# Edits to a minibinder against a bacterial pyrophosphokinase

The target is bacterial 2-amino-4-hydroxy-6-hydroxymethyldihydropteridine pyrophosphokinase.

Target sequence: MKNRVFIGIGSNVGDRIKNCIDGIKAIARDRRACIRSASSFYLTSPVSEITQEDFVNCAISIDWDDTAFELLHLLNGIEAGMGRMRSIKDGPRIIDLDILLFGDAVIDEASLTVPHPELHRRKFAIVPCIEIEEGIVHPSYNKPLKEFLPHINDSQKIVLLKDRKEVPDFN

Starting binder sequence: NRLIKASKLTEEQLKTYQELMQLAFSNVEDEEIEEEYSEEELQLFINVVDYILDKGDNEYFIEARDRMKKILERKRRKR

In silico complex, binder last:
């Protein structure tokens, strides 16, 4: 019943590390989630020039005791709450929480695509996942995630910001 | 108290639920939400959020539910 899930976490507004930690803690409050591992935090360049500040990105692996759709609804609610829009109605999002992998599942529905459709093109998603599980496989391509790295544009900068040994215990 | 999984909603109910989740954290006035959404729609939102809160206390979901409960209570007093 439990599914091994990889969730990508990112923030580029305010205290970016704290935002990522708060997002992970919000996930961990749900009894259906058990945090298994967390990656280091990385400083990453935005894929678009519209965004002015670099992102902080990380990933977690969790055991999740429900469907991918229920996880999506949990993550969407956390994103909405953290991204509160009172005085900055169209402002940047405080937190992004993405389902990167959900076990070996391949889901292609209007509301949910798993694996994440951009996973294999984004260093900021692949690098943290490989840090947690070096041999991790993309189930749609049947190919280790690390094998996508040589094909990703060098413009995607990624630098270790905070080592995983300095990351709080979320359990 | 009825607990409802979001995954069990119809497409129309899910759209309403998602709209209310966004509005719960918006600067839209409570009176505007009260006029736009029925008692049934507000109660549905509360029931779906209560399912999530049954799985663990989460301040964001508590805040969203409490706002919609206040709006629903006000709406019921007017009928």
């Amino acid at each position: 019943m439990k599914n091994r899930v990889f969730i990508g976490i990112g923030s580029n507004v305010g205290d970016r590390i704290k935002n990522c930690i708060d997002g992970i803690k919000a996930i961990a409050r749900d009894r259906r989630a058990c945090i298994r591992s967390a990656s280091s935090f990385y400083l990453t360049s935005p894929v678009s020039e519209i965004t002015q500040e670099d992102f902080v990105n990380c990933a977690i692996s969790i055991d999740w005791d429900d469907t991918a759709f229920e996880l999506l609804h949990l993550l969407n609610g956390i994103e909405a709450g953290m991204g509160r829009m009172r005085s900055i109605k169209d402002g940047p999002r405080i937190i992004d929480l993405d389902i990167l992998l959900f076990g070996d599942a391949v889901i292609d529905e209007a509301s949910l695509t798993v694996p994440h459709p951009e996973l294999h093109r984004r260093k900021f998603a692949i690098v943290p996942c490989i840090e947690i599980e070096e041999g991790i496989v993309h189930p749609s391509y049947n190919k280790p995630l690390k094998e996508f790295l040589p094909h990703i544009n060098d413009s995607q900068k990624i630098v270790l910001l905070k080592d995983r040994k300095e990351v709080p215990d979320f359990n | 108290n009825r607990l409802i999984k979001a995954s069990k909603l119809t497409e129309e109910q899910l759209k309403t639920y998602q709209e209310l989740m966004q509005l719960a954290f918006s600067n839209v006035e409570d009176e505007e939400i009260e006029e736009e959404y029925s008692e049934e729609e507000l109660q549905l939102f509360i029931n779906v959020v209560d399912y999530i809160l049954d799985k663990g206390d989460n301040e964001y979901f508590i805040e969203a539910r409490d706002r919609m409960k206040k709006i629903l209570e006000r709406k019921r007093r007017k009928r």

All structures and effects described here are a structural model's predictions, plausible but untested by experiment.

Trial 1. Editing the binder with N27→D and Y60→F makes it more likely to bind, by the model. On helix 4, F60 keeps tyrosine's contacts with target G81 and M82 and adds the nonpolar I78. Loop residue 27 gives up a faint contact with target S87. Neither edit can be credited alone, and both enter the parent sequence, the best design so far, on which each next trial builds.

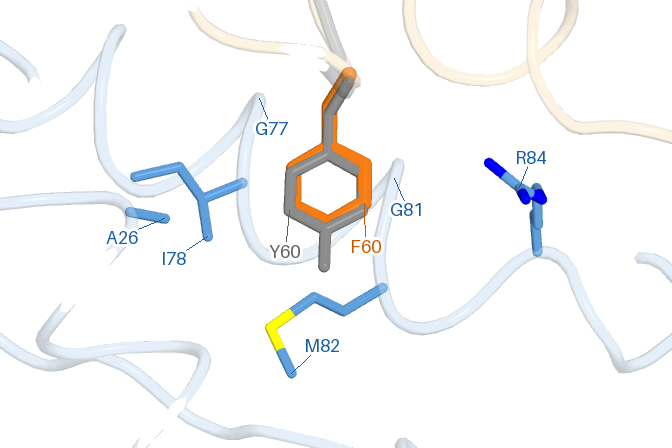
Y60→F beside target I78, G81 and M82, with the old side chain gray, the new one orange and target residues blue. Here and below, any dashes link polar atoms that lie close in one sampled model; only those that persist from model to model count as bonds in the text.

Trial 2. With A6→K and G56→E, the model finds binding far less likely. A6, in a loop, lies against target H73 and hydrogen-bonds to target E70 through its backbone, while G56 only grazes target R29 and R31. The variant cannot be placed reliably, so contacts do not reveal which new charge is responsible.

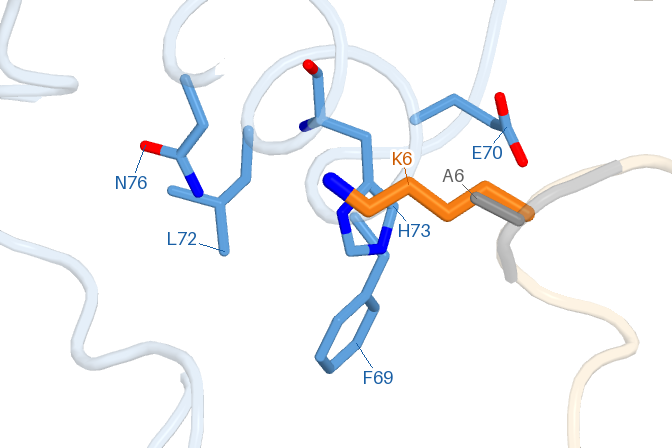
A6→K, overlaid on the parent's pose, near target F69, E70 and H73.

Trial 3. S7→F leaves the design far less likely to bind in the model. This loop serine hydrogen-bonds to target E70 through both its backbone and its hydroxyl. No dependable pose emerges for the variant, but phenylalanine has no hydroxyl to offer the carboxylate and is probably too bulky here.

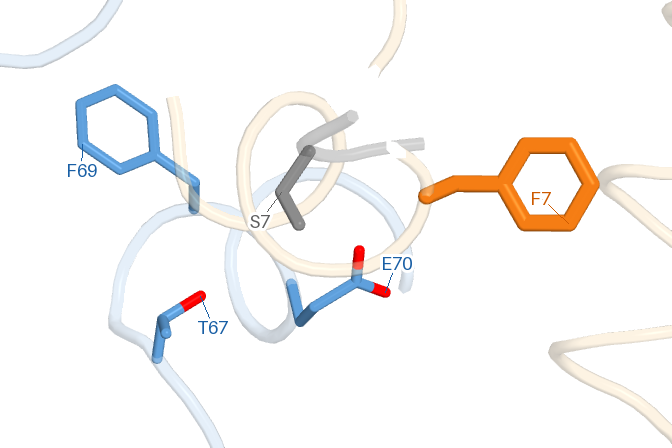
S7→F, overlaid on the parent's pose, near target T67, F69 and E70.

Trial 4. After A6→P and R74→K, the predicted chance of binding is about the same. Proline rests against target E70 and H73 but, lacking an amide hydrogen, loses alanine's backbone bond to E70. Binder Y51 also loses its hydrogen bond to target D66, and binder position 74 has no lasting contact either way. Both bonds appear dispensable. Neither edit is kept.

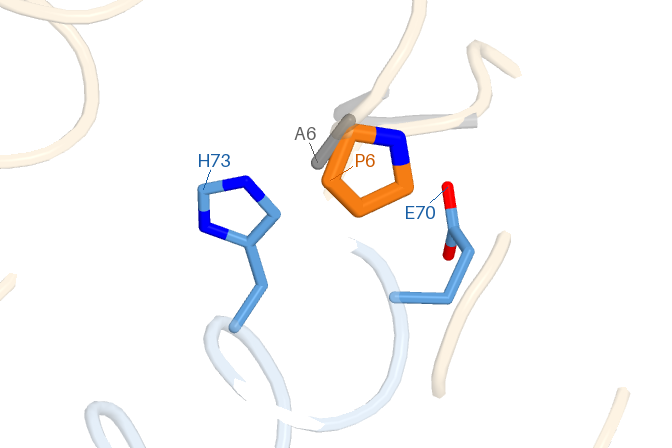
A6→P beside target E70 and H73.

Trial 5. The model rates D54→H with K55→R far less likely to bind. Both helix 3 positions retain their backbone hydrogen bonds to target R31, but R55 brings its positive charge close to target R32. Repulsion, perhaps worsened by removing the acidic D54, is a plausible cause, though the edits are not separated.

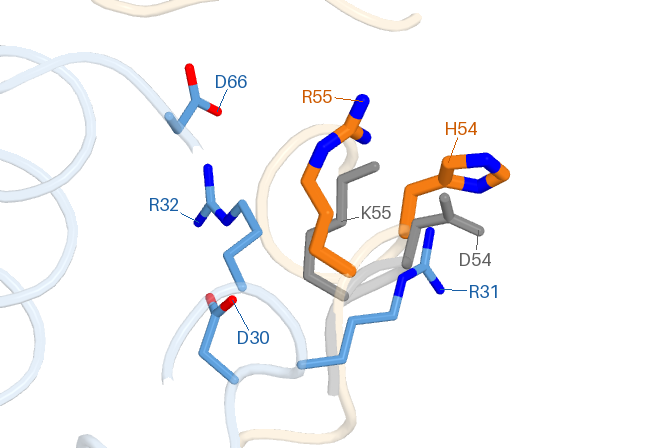
D54→H and K55→R near target D30, R31, R32 and D66.

Trial 6. F25→S sharply lowers the modelled likelihood of binding. From helix 1, the phenylalanine covers target A80, G81 and R84. Serine still touches R84 and gains a hydrogen bond to the backbone of A80, but this apparently cannot replace a broad ring lying over the target's small residues.

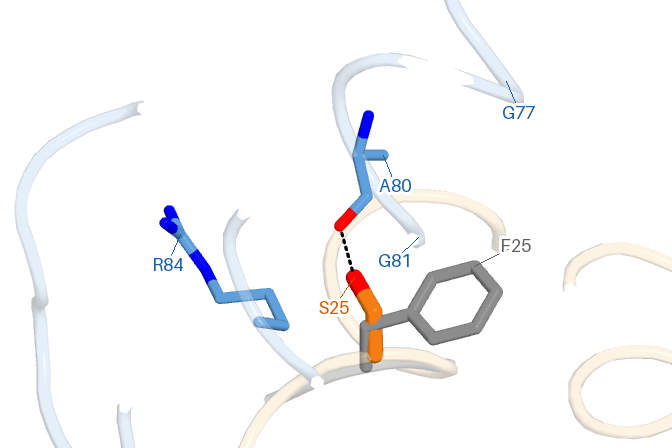
F25→S beside target A80, G81 and R84.

Trial 7. M21→V and F25→L together make binding far less likely, by the model. In the parent sequence, M21 lies on target G77, beside the patch that F25 covers. Both replacements are hydrophobic but smaller, suggesting that reach and shape matter, although the variant has no reliable pose to confirm this.

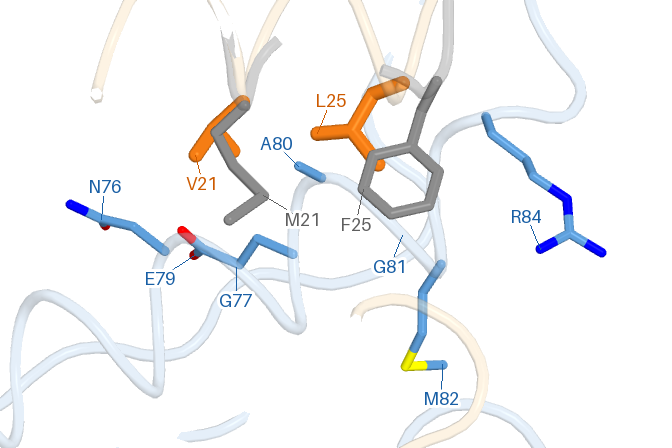
M21→V and F25→L, overlaid on the parent's pose, near target G77, A80, G81 and R84.

Trial 8. A design with K5→P and D27→E is predicted to be about as likely to bind as the parent sequence. Loop residue K5 forms a salt bridge with target D66 and leans on target E70, whereas proline only brushes E70. Position 27 stays clear of the target. The salt bridge seems to be optional, and the edits are not carried forward.

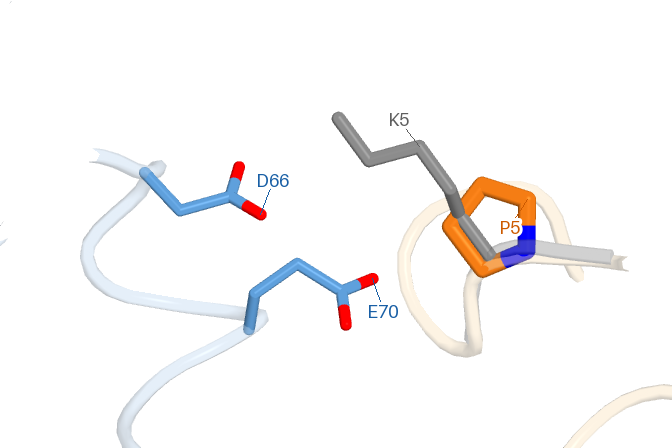
K5→P near target D66 and E70.

Trial 9. With F61→H, binding becomes far less likely in the model. Either ring on helix 4 sits against target L74 and G77, but the more polar histidine probably suits that nonpolar surface poorly. Elsewhere, binder S7 loses its side-chain hydrogen bond and packing with target E70, which binder Y51 now touches.

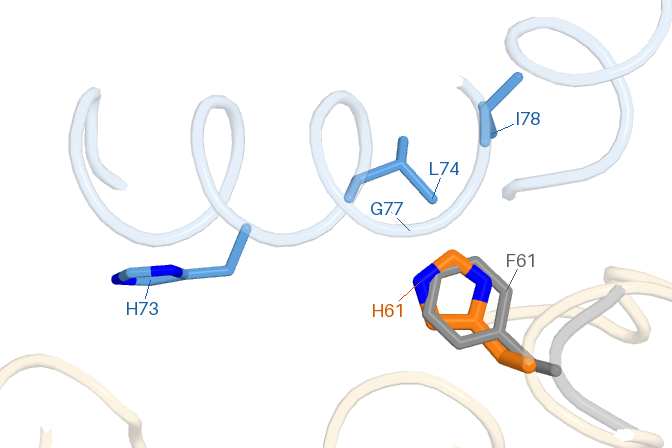
F61→H beside target H73, L74, G77 and I78.

Trial 10. The model judges K5→H far less likely to bind. Histidine trades the salt bridge with target D66 for a hydrogen bond and touches target T67 and E70. Binder Y17 and Y51 gain contacts with target H73 and E70 respectively, but binder S7 loses its whole hold on E70. Since proline is tolerated at position 5, disturbing S7 is a likelier cause than losing the charge.

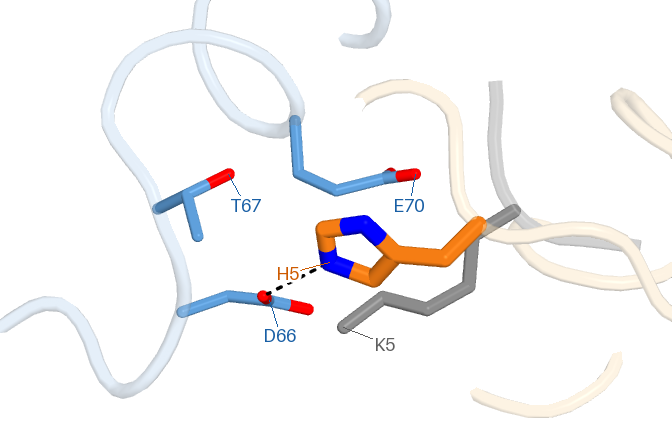
K5→H beside target D66, T67 and E70.

Trial 11. The model judges T16→I with I52→F more likely to bind. On helix 3, I52 only skims target D30, R32 and L74, whereas the larger phenylalanine settles against target H73 and L74. Position 16 on helix 1 has no lasting target contact before or after, and binder Y51 loses its bond to target D66. Fuller packing is a plausible explanation, but I16 could also contribute through the binder's fold. Both edits join the parent sequence.

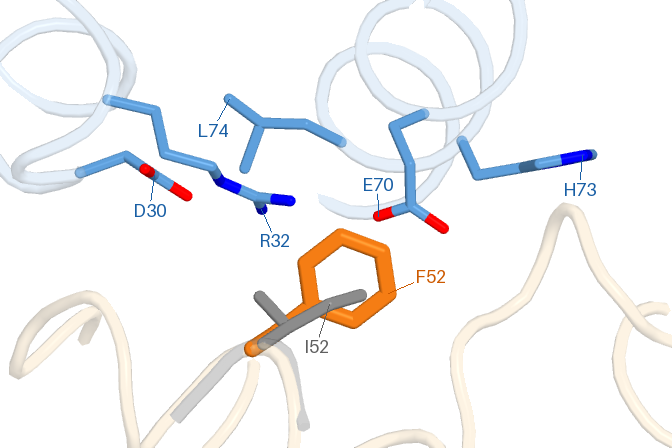
I52→F among target D30, R32, H73 and L74.

Trial 12. F60→Y, a return to the starting residue, raises the predicted likelihood of binding. Tyrosine keeps the contacts with target I78, G81 and M82 and also reaches target A26, which may outweigh the loss of a salt bridge between binder D57 and target R29. The gain in trial 1 may therefore have come from N27→D, or the preference here may depend on the intervening edits. Y60 is carried forward.

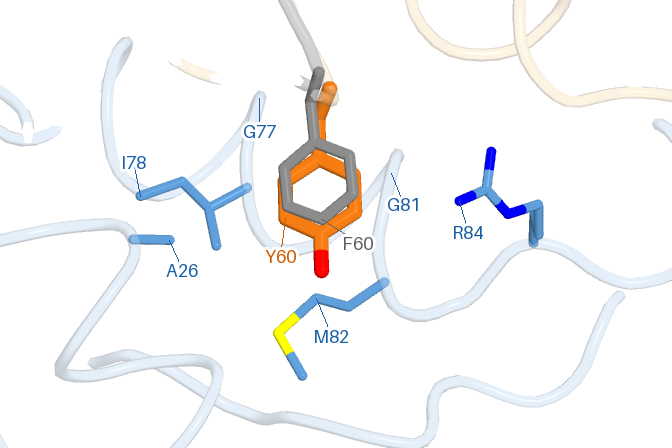
F60→Y beside target A26, I78, G81 and M82.

Trial 13. Combining L23→Y and K55→Q gives a design far less likely to bind, by the model. K55 shares a backbone-to-backbone hydrogen bond with target R31 and lies along target R32. Glutamine loses both, its backbone bonding to target H73 instead, and binder N58 lets go of the backbone of target A26. Position 23 makes no stable contact, so suspicion falls on position 55, without proof.

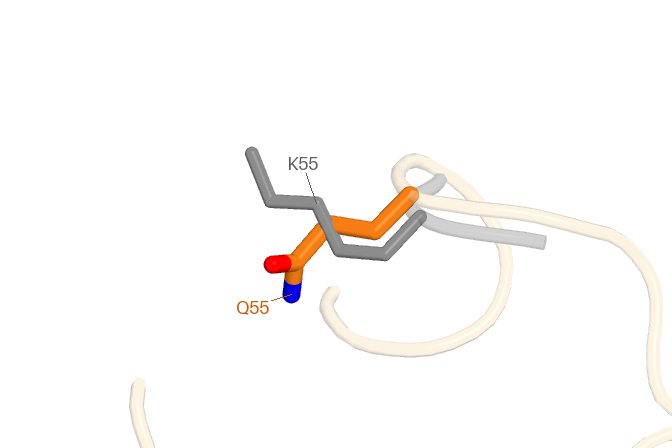
K55→Q, with the old binder overlaid on the new pose and no target residue near enough to draw.

Trial 14. K55→N alone makes predicted binding far less likely. Asparagine keeps none of lysine's contacts with target R31 and R32, and the binder adopts a different pose. Lysine's long side chain may help position the end of helix 3 for its backbone bond, which a short amide would do poorly.

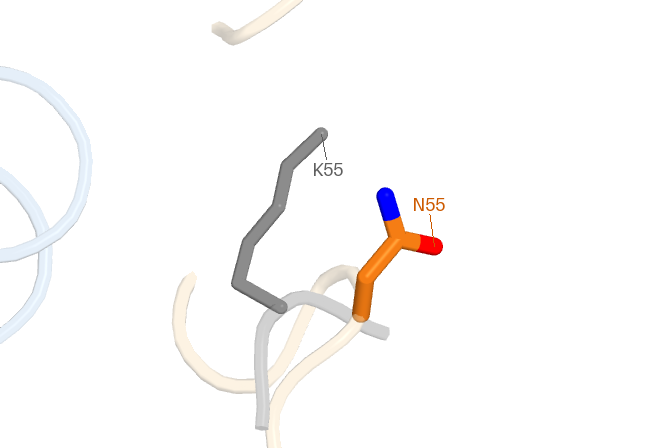
K55→N, with the old binder overlaid on the new pose and no target residue within drawing range.

Trial 15. With A6→D and Y60→D, the modelled chance of binding falls steeply. No trustworthy pose remains. Aspartate at position 60 removes the ring that spans target A26, I78, G81 and M82, while at position 6 it would put a negative charge near target E70. Either could account for the loss.

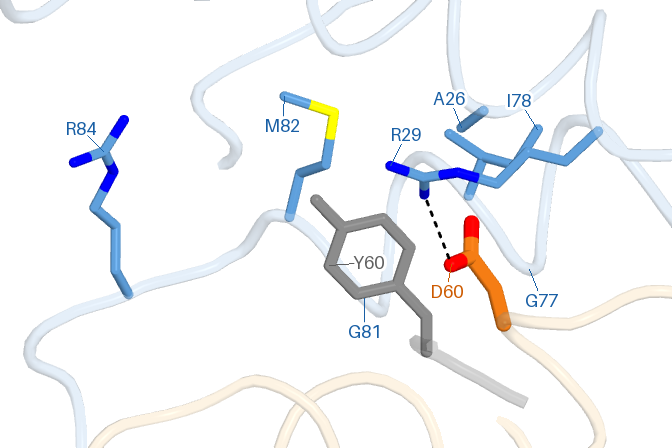
Y60→D with target A26, I78, G81 and M82.

Trial 16. K5→R paired with K55→H is far less likely to bind, according to the model. The binder sits differently: R5 loses lysine's contacts with target D66 and E70, and H55 leaves target R31 and R32 to hydrogen-bond and pack with E70. This echoes the displacement in trial 14, although R5 may share the blame.

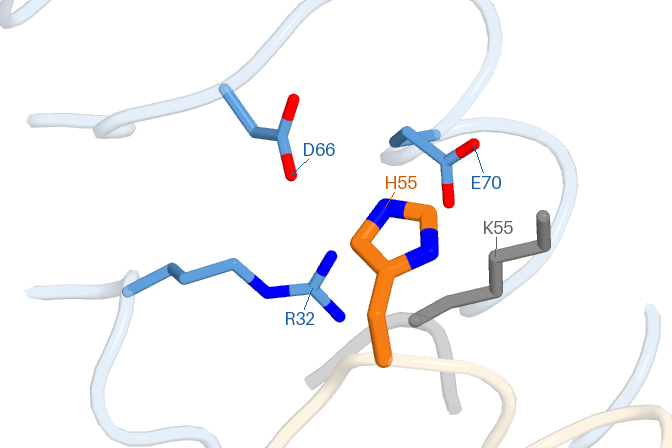
K55→H, with the old binder overlaid on the new pose, near target R32, D66 and E70.

Trial 17. D27→E leaves the predicted likelihood of binding essentially unchanged. The longer glutamate reaches target S87, where aspartate makes no lasting contact, but this touch at the edge of the site seems to add little. The parent sequence keeps D27.

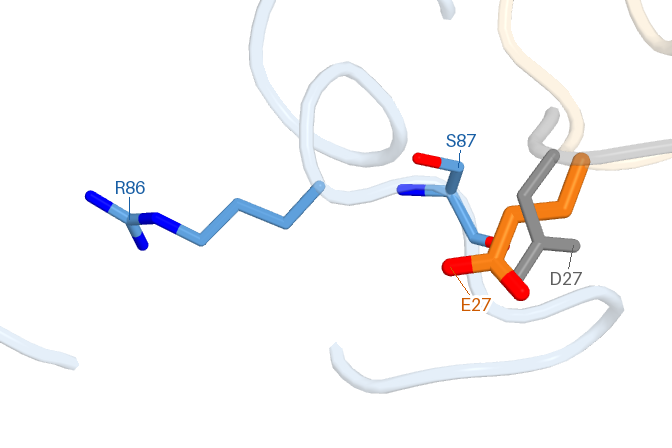
D27→E near target R86 and S87.

Trial 18. A6→E and F52→I make binding far less likely in the model. The variant has no reliable placement. Isoleucine presumably gives up the ring's packing on target H73 and L74, and glutamate may be repelled by target E70, but their shares cannot be told apart.

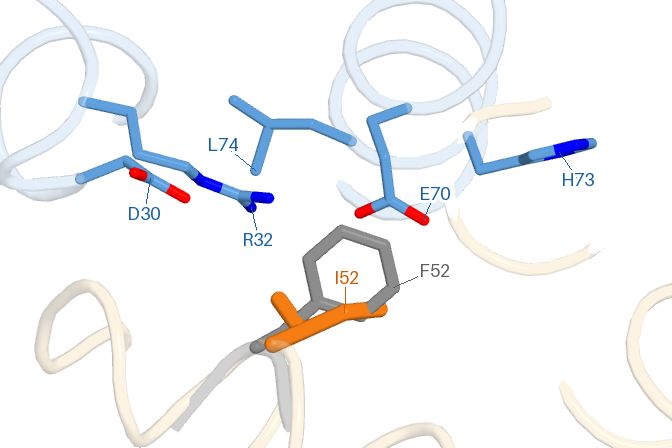
F52→I, overlaid on the parent's pose, near target R32, H73 and L74.

The best design is the parent sequence from trial 12. It differs from the start by T16→I, N27→D and I52→F, has a confidently predicted interface, and is far more likely to bind, by the model.

Final binder sequence: NRLIKASKLTEEQLKIYQELMQLAFSDVEDEEIEEEYSEEELQLFINVVDYFLDKGDNEYFIEARDRMKKILERKRRKR

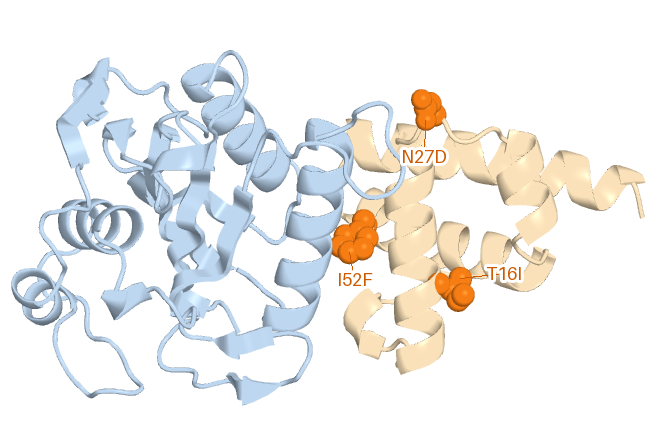
The final complex, with the target pale blue, the binder pale orange and the changed side chains I16, D27 and F52 as orange spheres.

The predictions favor a binder that covers the target helix from H73 to M82 with large, mostly aromatic side chains. Binder F25 lies over target A80 and G81, F52 over H73 and L74, and F61 over L74 and G77, while Y60 spans from that helix to target A26. Binder L14 and M21 extend this nonpolar face, and E63 pairs with target R84.

Two polar anchors are also favored: binder S7, hydrogen-bonded twice to target E70, and the end of helix 3, where the backbones of D54 and K55 bond to target R31. Lysine is preferred at position 55 over every replacement tried. Binder position 27 accepts either acidic residue, and positions 5 and 6 each tolerate proline.

The predictions argue against shrinking binder F25, putting histidine at position 5 or 61, or adding bulk at position 7. On the weaker evidence of paired edits, they also disfavor a charge at position 6, loss of the ring at 52 or 60, and an arginine facing target R32.